User: The target is a cystatin-like protein from Mya arenaria.

Target sequence: MNTLTFCVLAAVSLTYAMSQGVPGGASQIGTDDVEVQAAADFAIRELGSEYSLVELTKASRQVVAGSKHILEANVRRDMADGSKKFYTCTLETVTAEWKGYKELTKMCCDLTQITPASPVVSRK

Starting nanobody: QVQLQESGGGLVQAGGSLRLSCAVSGITFSKYSMYWYRQAPGKQRELVAIINSKGSTLYADSAKGRFTISRDNTKNTVYLQMDNLKPEDTAVYYCNAKKGRYNYWGQGTQVTVSS

Reply: All structures and outcomes here come from computation, with no affinity measured.

User: In the first trial, will the target be bound less tightly after N52A?

Reply: Yes, far less tightly, the prediction says. The binder's N52 (numbered sequentially along the chain) sits in CDR2, hydrogen-bonds to the backbone of target D32 and rests against V34. Alanine's side chain cannot make that bond, which may be why no reliable pose emerges.

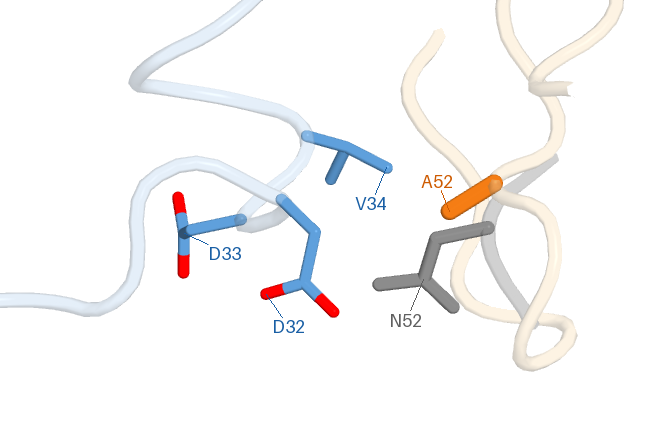
N52A beside target D32, D33 and V34, with the old side chain gray, the new one orange and target residues blue. These views use one predicted model apiece and draw its polar contacts as dashes; some don't hold up in repeat predictions, and the text doesn't count them.

User: What happens to binding when the binder carries Y35E?

Reply: Predicted binding deteriorates sharply. Y35, in CDR1, lies against target Q37 and hydrogen-bonds to it. Glutamate leaves the pose uncertain, plausibly because it removes the ring and brings negative charge to an already acidic surface.

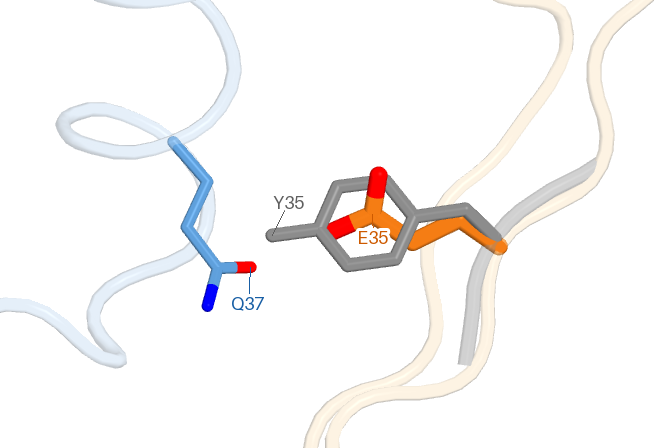
Y35E overlaid on the earlier pose, with target Q37.

User: Should I50N+L58I be avoided?

Reply: Yes, predicted binding drops steeply, with no convincing pose. In CDR2, I50 touches target V34, Q37 and A38, while L58 touches V34, E35 and A38. Polar asparagine seems ill suited to this largely nonpolar patch, though this trial cannot separate the mutations.

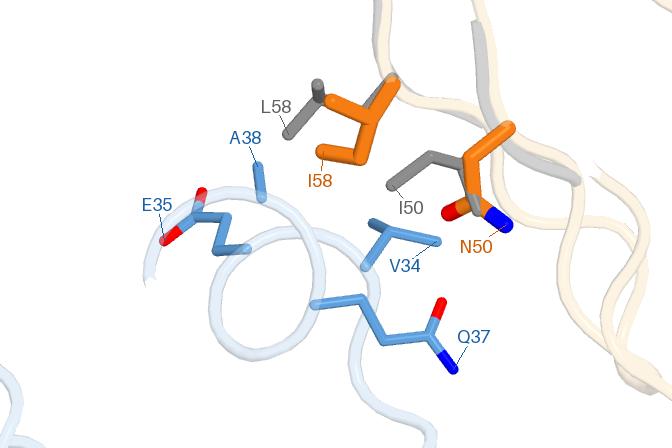
I50N+L58I overlaid on the earlier pose, with target V34, E35, Q37 and A38.

User: Is S53N predicted to improve on the incumbent?

Reply: No, it is a large step backward, and the placement becomes unreliable. S53 in CDR2 only grazes target D32, so its contacts don't explain the loss.

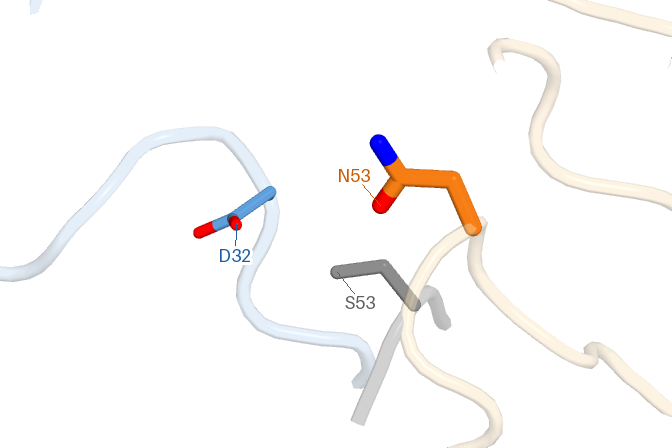
S53N near target D32.

User: What happens if we go with Y35R+L58F?

Reply: Modelled binding gets much weaker, without a dependable pose. Flexible, charged arginine replaces the ring against target Q37, and a bulky ring replaces leucine against V34, E35 and A38. Either could spoil the fit.

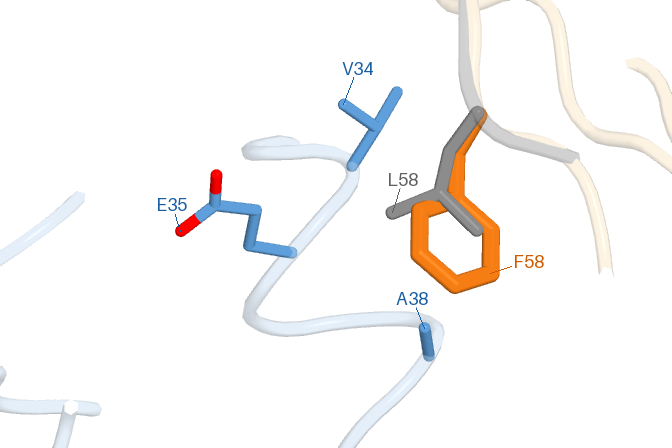
L58F overlaid on the earlier pose, with target V34, E35 and A38.

User: Will the target be bound less tightly after S33A+R101N?

Reply: Yes, much less tightly in the prediction, and the pose is unresolved. S33 in CDR1 hydrogen-bonds to target Q37, and R101 in CDR3 leans on target E55 and forms a salt bridge with it. Alanine lacks the hydroxyl and asparagine the charge, but their separate costs are unknown.

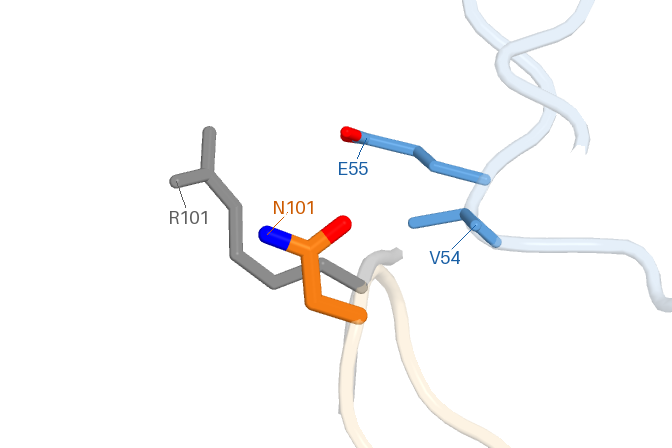
R101N beside target V54 and E55.

User: What happens when the binder carries T28I+K99R?

Reply: Binding probably deteriorates, according to the model. Neither position 28 in CDR1 nor 99 in CDR3 touches the target consistently, before or after, so the contacts offer no explanation.

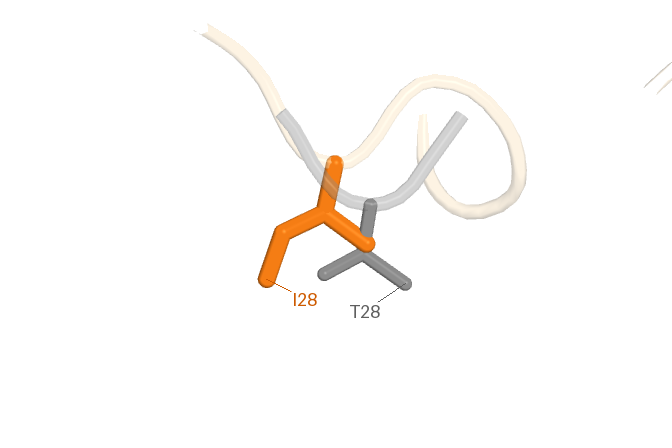
T28I, with no target residue close enough to draw.

User: Should L58I alone be avoided?

Reply: Not necessarily; it's predicted to be neutral. Isoleucine still meets target V34, E35 and A38, although the binder's I50 loses touch with V34. This points to I50N as the likely trouble in the earlier pair. The starting design remains the incumbent.

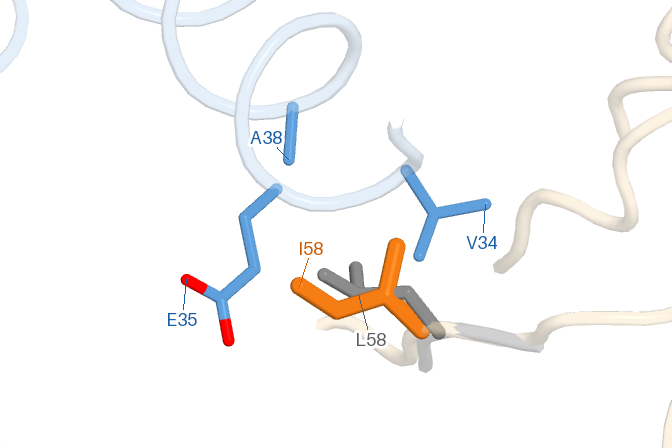
L58I against target V34, E35 and A38.

User: Is Y35F predicted to improve on the incumbent?

Reply: Yes, an improvement, and it becomes the new incumbent. Phenylalanine gives up the hydrogen bond to target Q37 but still lies against it. The ring appears to be what matters, and the hydroxyl may have cost more to shield from water than its bond repaid.

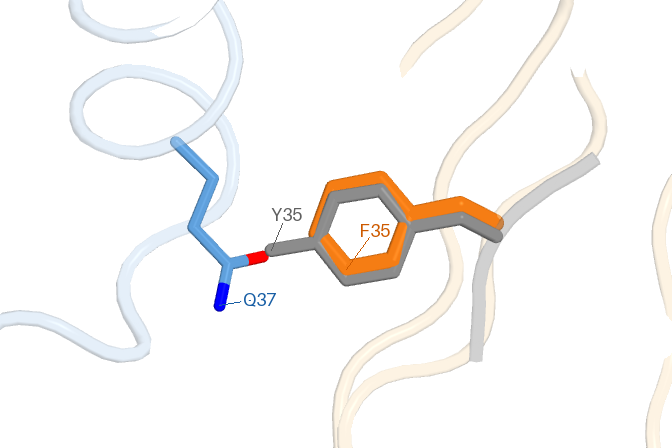
Y35F against target Q37.

User: What happens if we go with F35Y+L58Y?

Reply: Predicted binding gets far weaker, and no clear pose forms. This restores the hydroxyl near target Q37 and puts a large ring by V34, E35 and A38. Since the starting design docks with Y35, crowding by Y58 is the likelier cause of the lost pose.

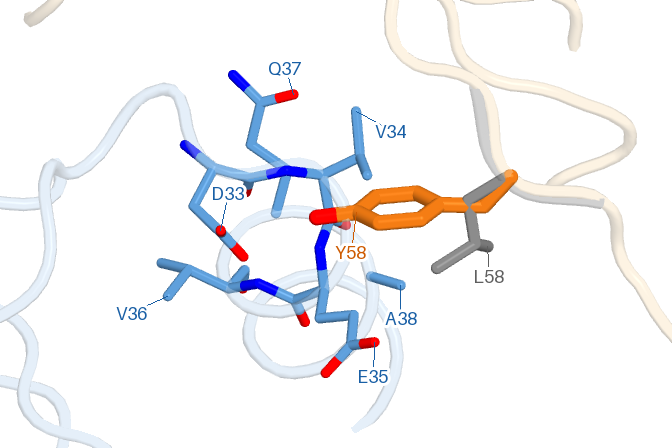
L58Y overlaid on the earlier pose, with target residues D33 through A38.

User: Will the target be bound less tightly after S53K?

Reply: No, about equally tightly in the prediction, so the incumbent keeps S53. Lysine, like serine, only brushes target D32 and gains no salt bridge. Its tolerance suggests that size alone cannot explain the S53N result.

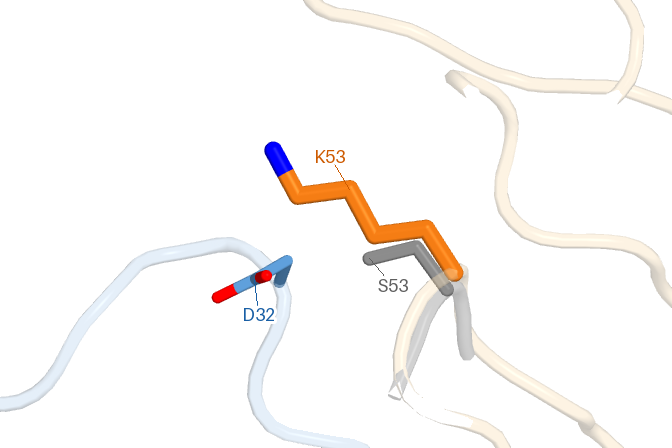
S53K near target D32.

User: What happens when the binder carries L58K+N103D?

Reply: Predicted binding improves, and both mutations join Y35F in the incumbent. K58 keeps leucine's contacts with target V34, E35 and A38 and adds salt bridges to E35 and E97. Position 103 in CDR3 only skims target L53, before and after. Lysine's nonpolar stem and charged tip make it the likelier contributor, but no trial isolates it.

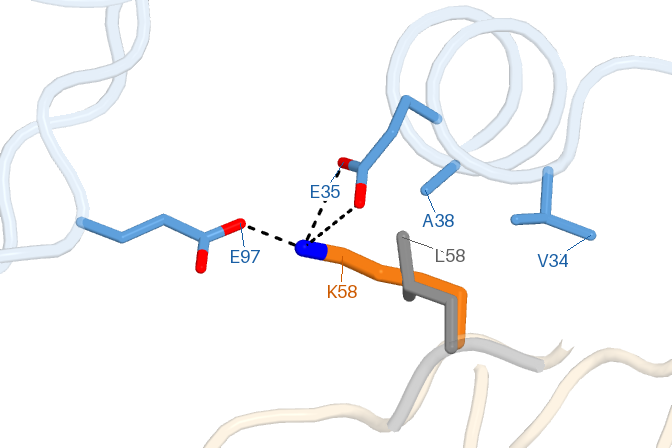
L58K with target V34, E35, A38 and E97.

User: Should S53Y+S56T be avoided?

Reply: Yes, predicted binding falls heavily and the pose is doubtful. S53 is marginally in contact with target D32, while S56, also in CDR2, sits against V34. A ring at the first position or an extra methyl at the second might disturb the loop's fit.

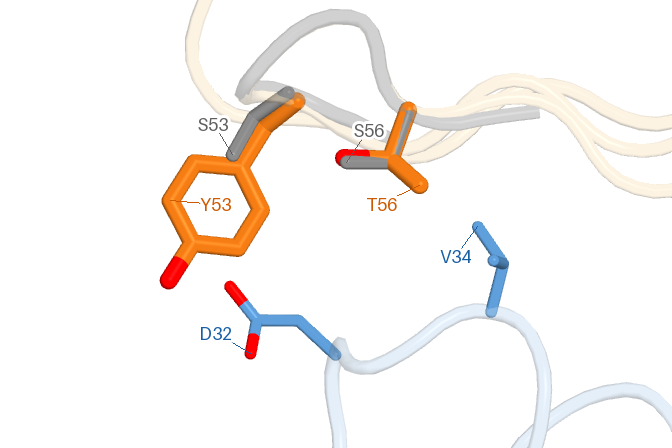
S53Y+S56T overlaid on the earlier pose, with target D32 and V34.

User: Is I50V+S56N predicted to improve on the incumbent?

Reply: No, a big step backward, with no trustworthy pose. Valine shortens the side chain facing target V34, Q37 and A38, while asparagine enlarges the other one against V34. A gap, crowding or both could be responsible.

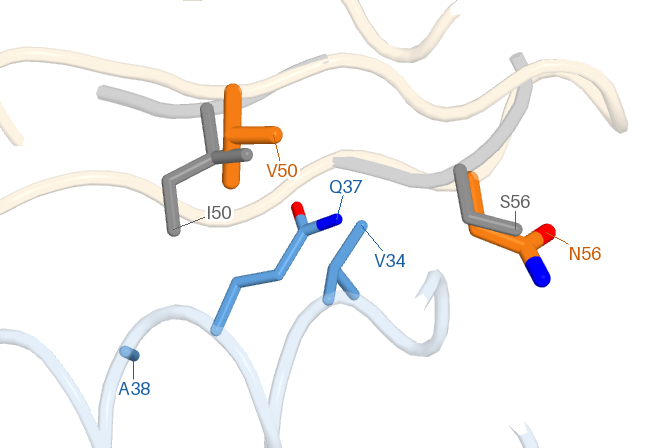
I50V+S56N with target V34, Q37 and A38.

User: What happens if we go with I50S+S53H?

Reply: Binding is expected to get much weaker, and the model cannot settle on a pose. Small, polar serine probably leaves target V34, Q37 and A38 poorly covered, though histidine near D32 may also contribute.

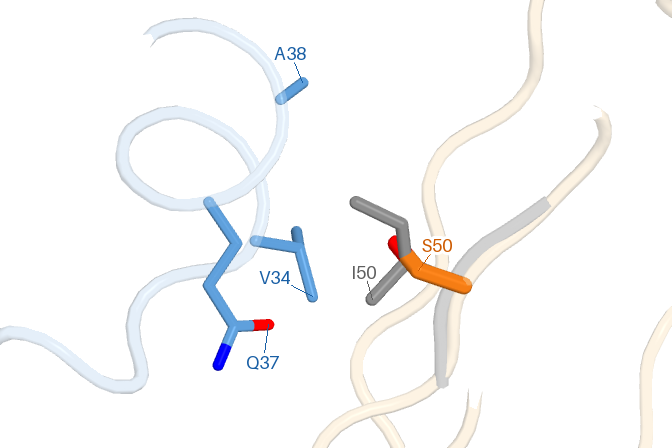
I50S overlaid on the earlier pose, with target V34, Q37 and A38.

User: Will the target be bound less tightly after S33D?

Reply: Yes, far less tightly by prediction, with the placement uncertain. Aspartate replaces the serine that hydrogen-bonds to target Q37, and its negative charge may be repelled by the target's nearby D32.

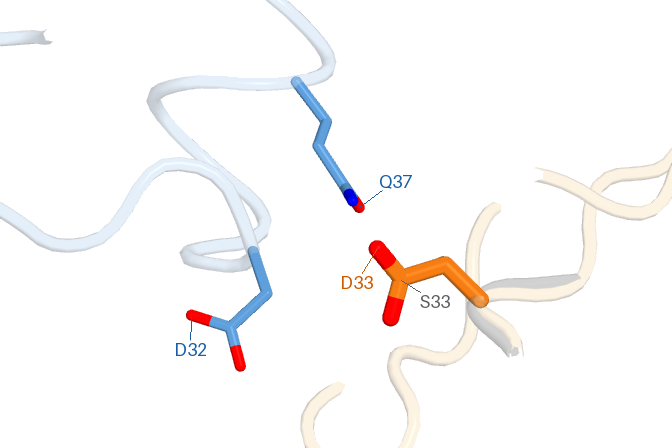
S33D overlaid on the earlier pose, with target D32 and Q37.

User: What happens when the binder carries I50L?

Reply: Binding probably deteriorates, the model says. Leucine still touches target V34, Q37 and A38, so no lost partner explains it. It differs from isoleucine only in branching, which suggests that this spot is sensitive to shape.

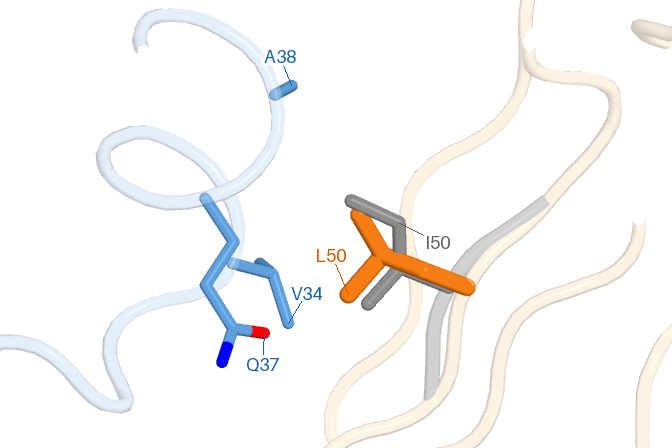
I50L against target V34, Q37 and A38.

User: Should S33T be avoided?

Reply: Not necessarily; the prediction is neutral, and the incumbent keeps S33. Threonine loses the hydrogen bond to target Q37 and only grazes D32. That bond therefore looks dispensable, making charge a better explanation for the S33D result.

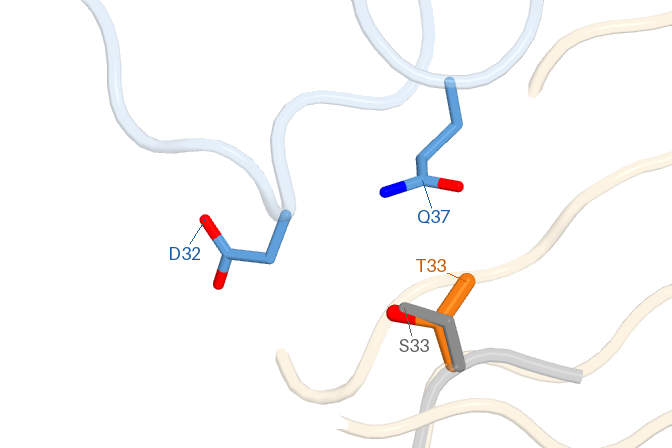
S33T near target D32 and Q37.

User: Is K54N predicted to improve on the incumbent?

Reply: No, it is a major step backward, leaving no credible pose. K54 in CDR2 has only fleeting contact with target D32. Its positive charge may help at a distance, but direct contacts don't account for the drop.

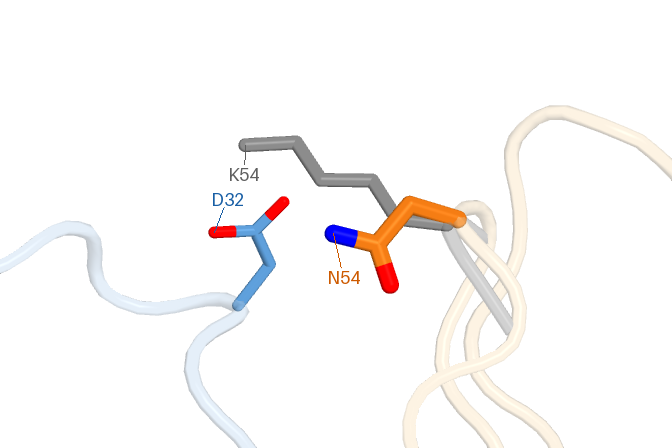
K54N overlaid on the earlier pose, with target D32.

User: Which design is best overall?

Reply: The one carrying Y35F+L58K+N103D, which is predicted to bind far better than the start and has a confidently modelled interface.

Its sequence is: QVQLQESGGGLVQAGGSLRLSCAVSGITFSKYSMFWYRQAPGKQRELVAIINSKGSTKYADSAKGRFTISRDNTKNTVYLQMDNLKPEDTAVYYCNAKKGRYDYWGQGTQVTVSS

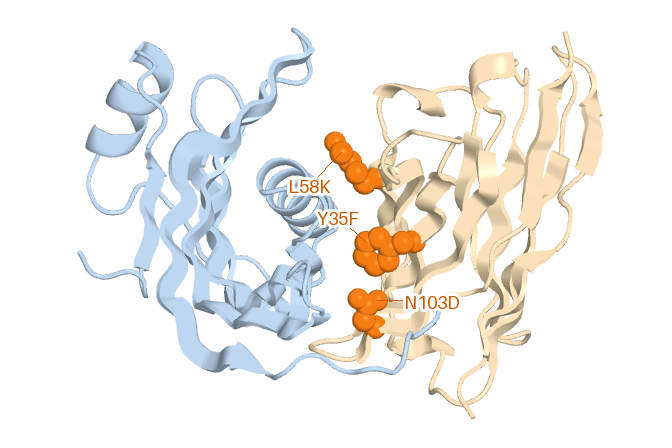
The final complex, with the target pale blue, the binder pale orange and side chains that differ from the start as orange spheres.

User: What does this target want from a binder?

Reply: The predictions favor a close fit over the target's helical V34, Q37 and A38, with positive charge toward the surrounding acidic residues. On the binder, that means phenylalanine at 35, isoleucine at 50, and asparagine at 52 to hydrogen-bond with the target's D32 backbone. At 58 they favor lysine, tested alongside D103, to reach target E35 and E97. Serine or threonine suits 33, and K54 is worth keeping, as are S56 and R101, although those two were changed only in pairs.

The framework contributes through positions no trial varied. Binder Y37 hydrogen-bonds to target D41 and L47 rests against it, binder Q44 and the backbone of binder R45 engage the target's R45, and binder K64 forms a salt bridge with target E97.

The predictions disfavor acidic side chains at 33 or 35, alanine at 52, leucine at 50 and, less certainly, smaller or polar residues at 50 and rings at 58. Even lightly touching positions call for care, since asparagine at either 53 or 54 greatly weakens predicted binding.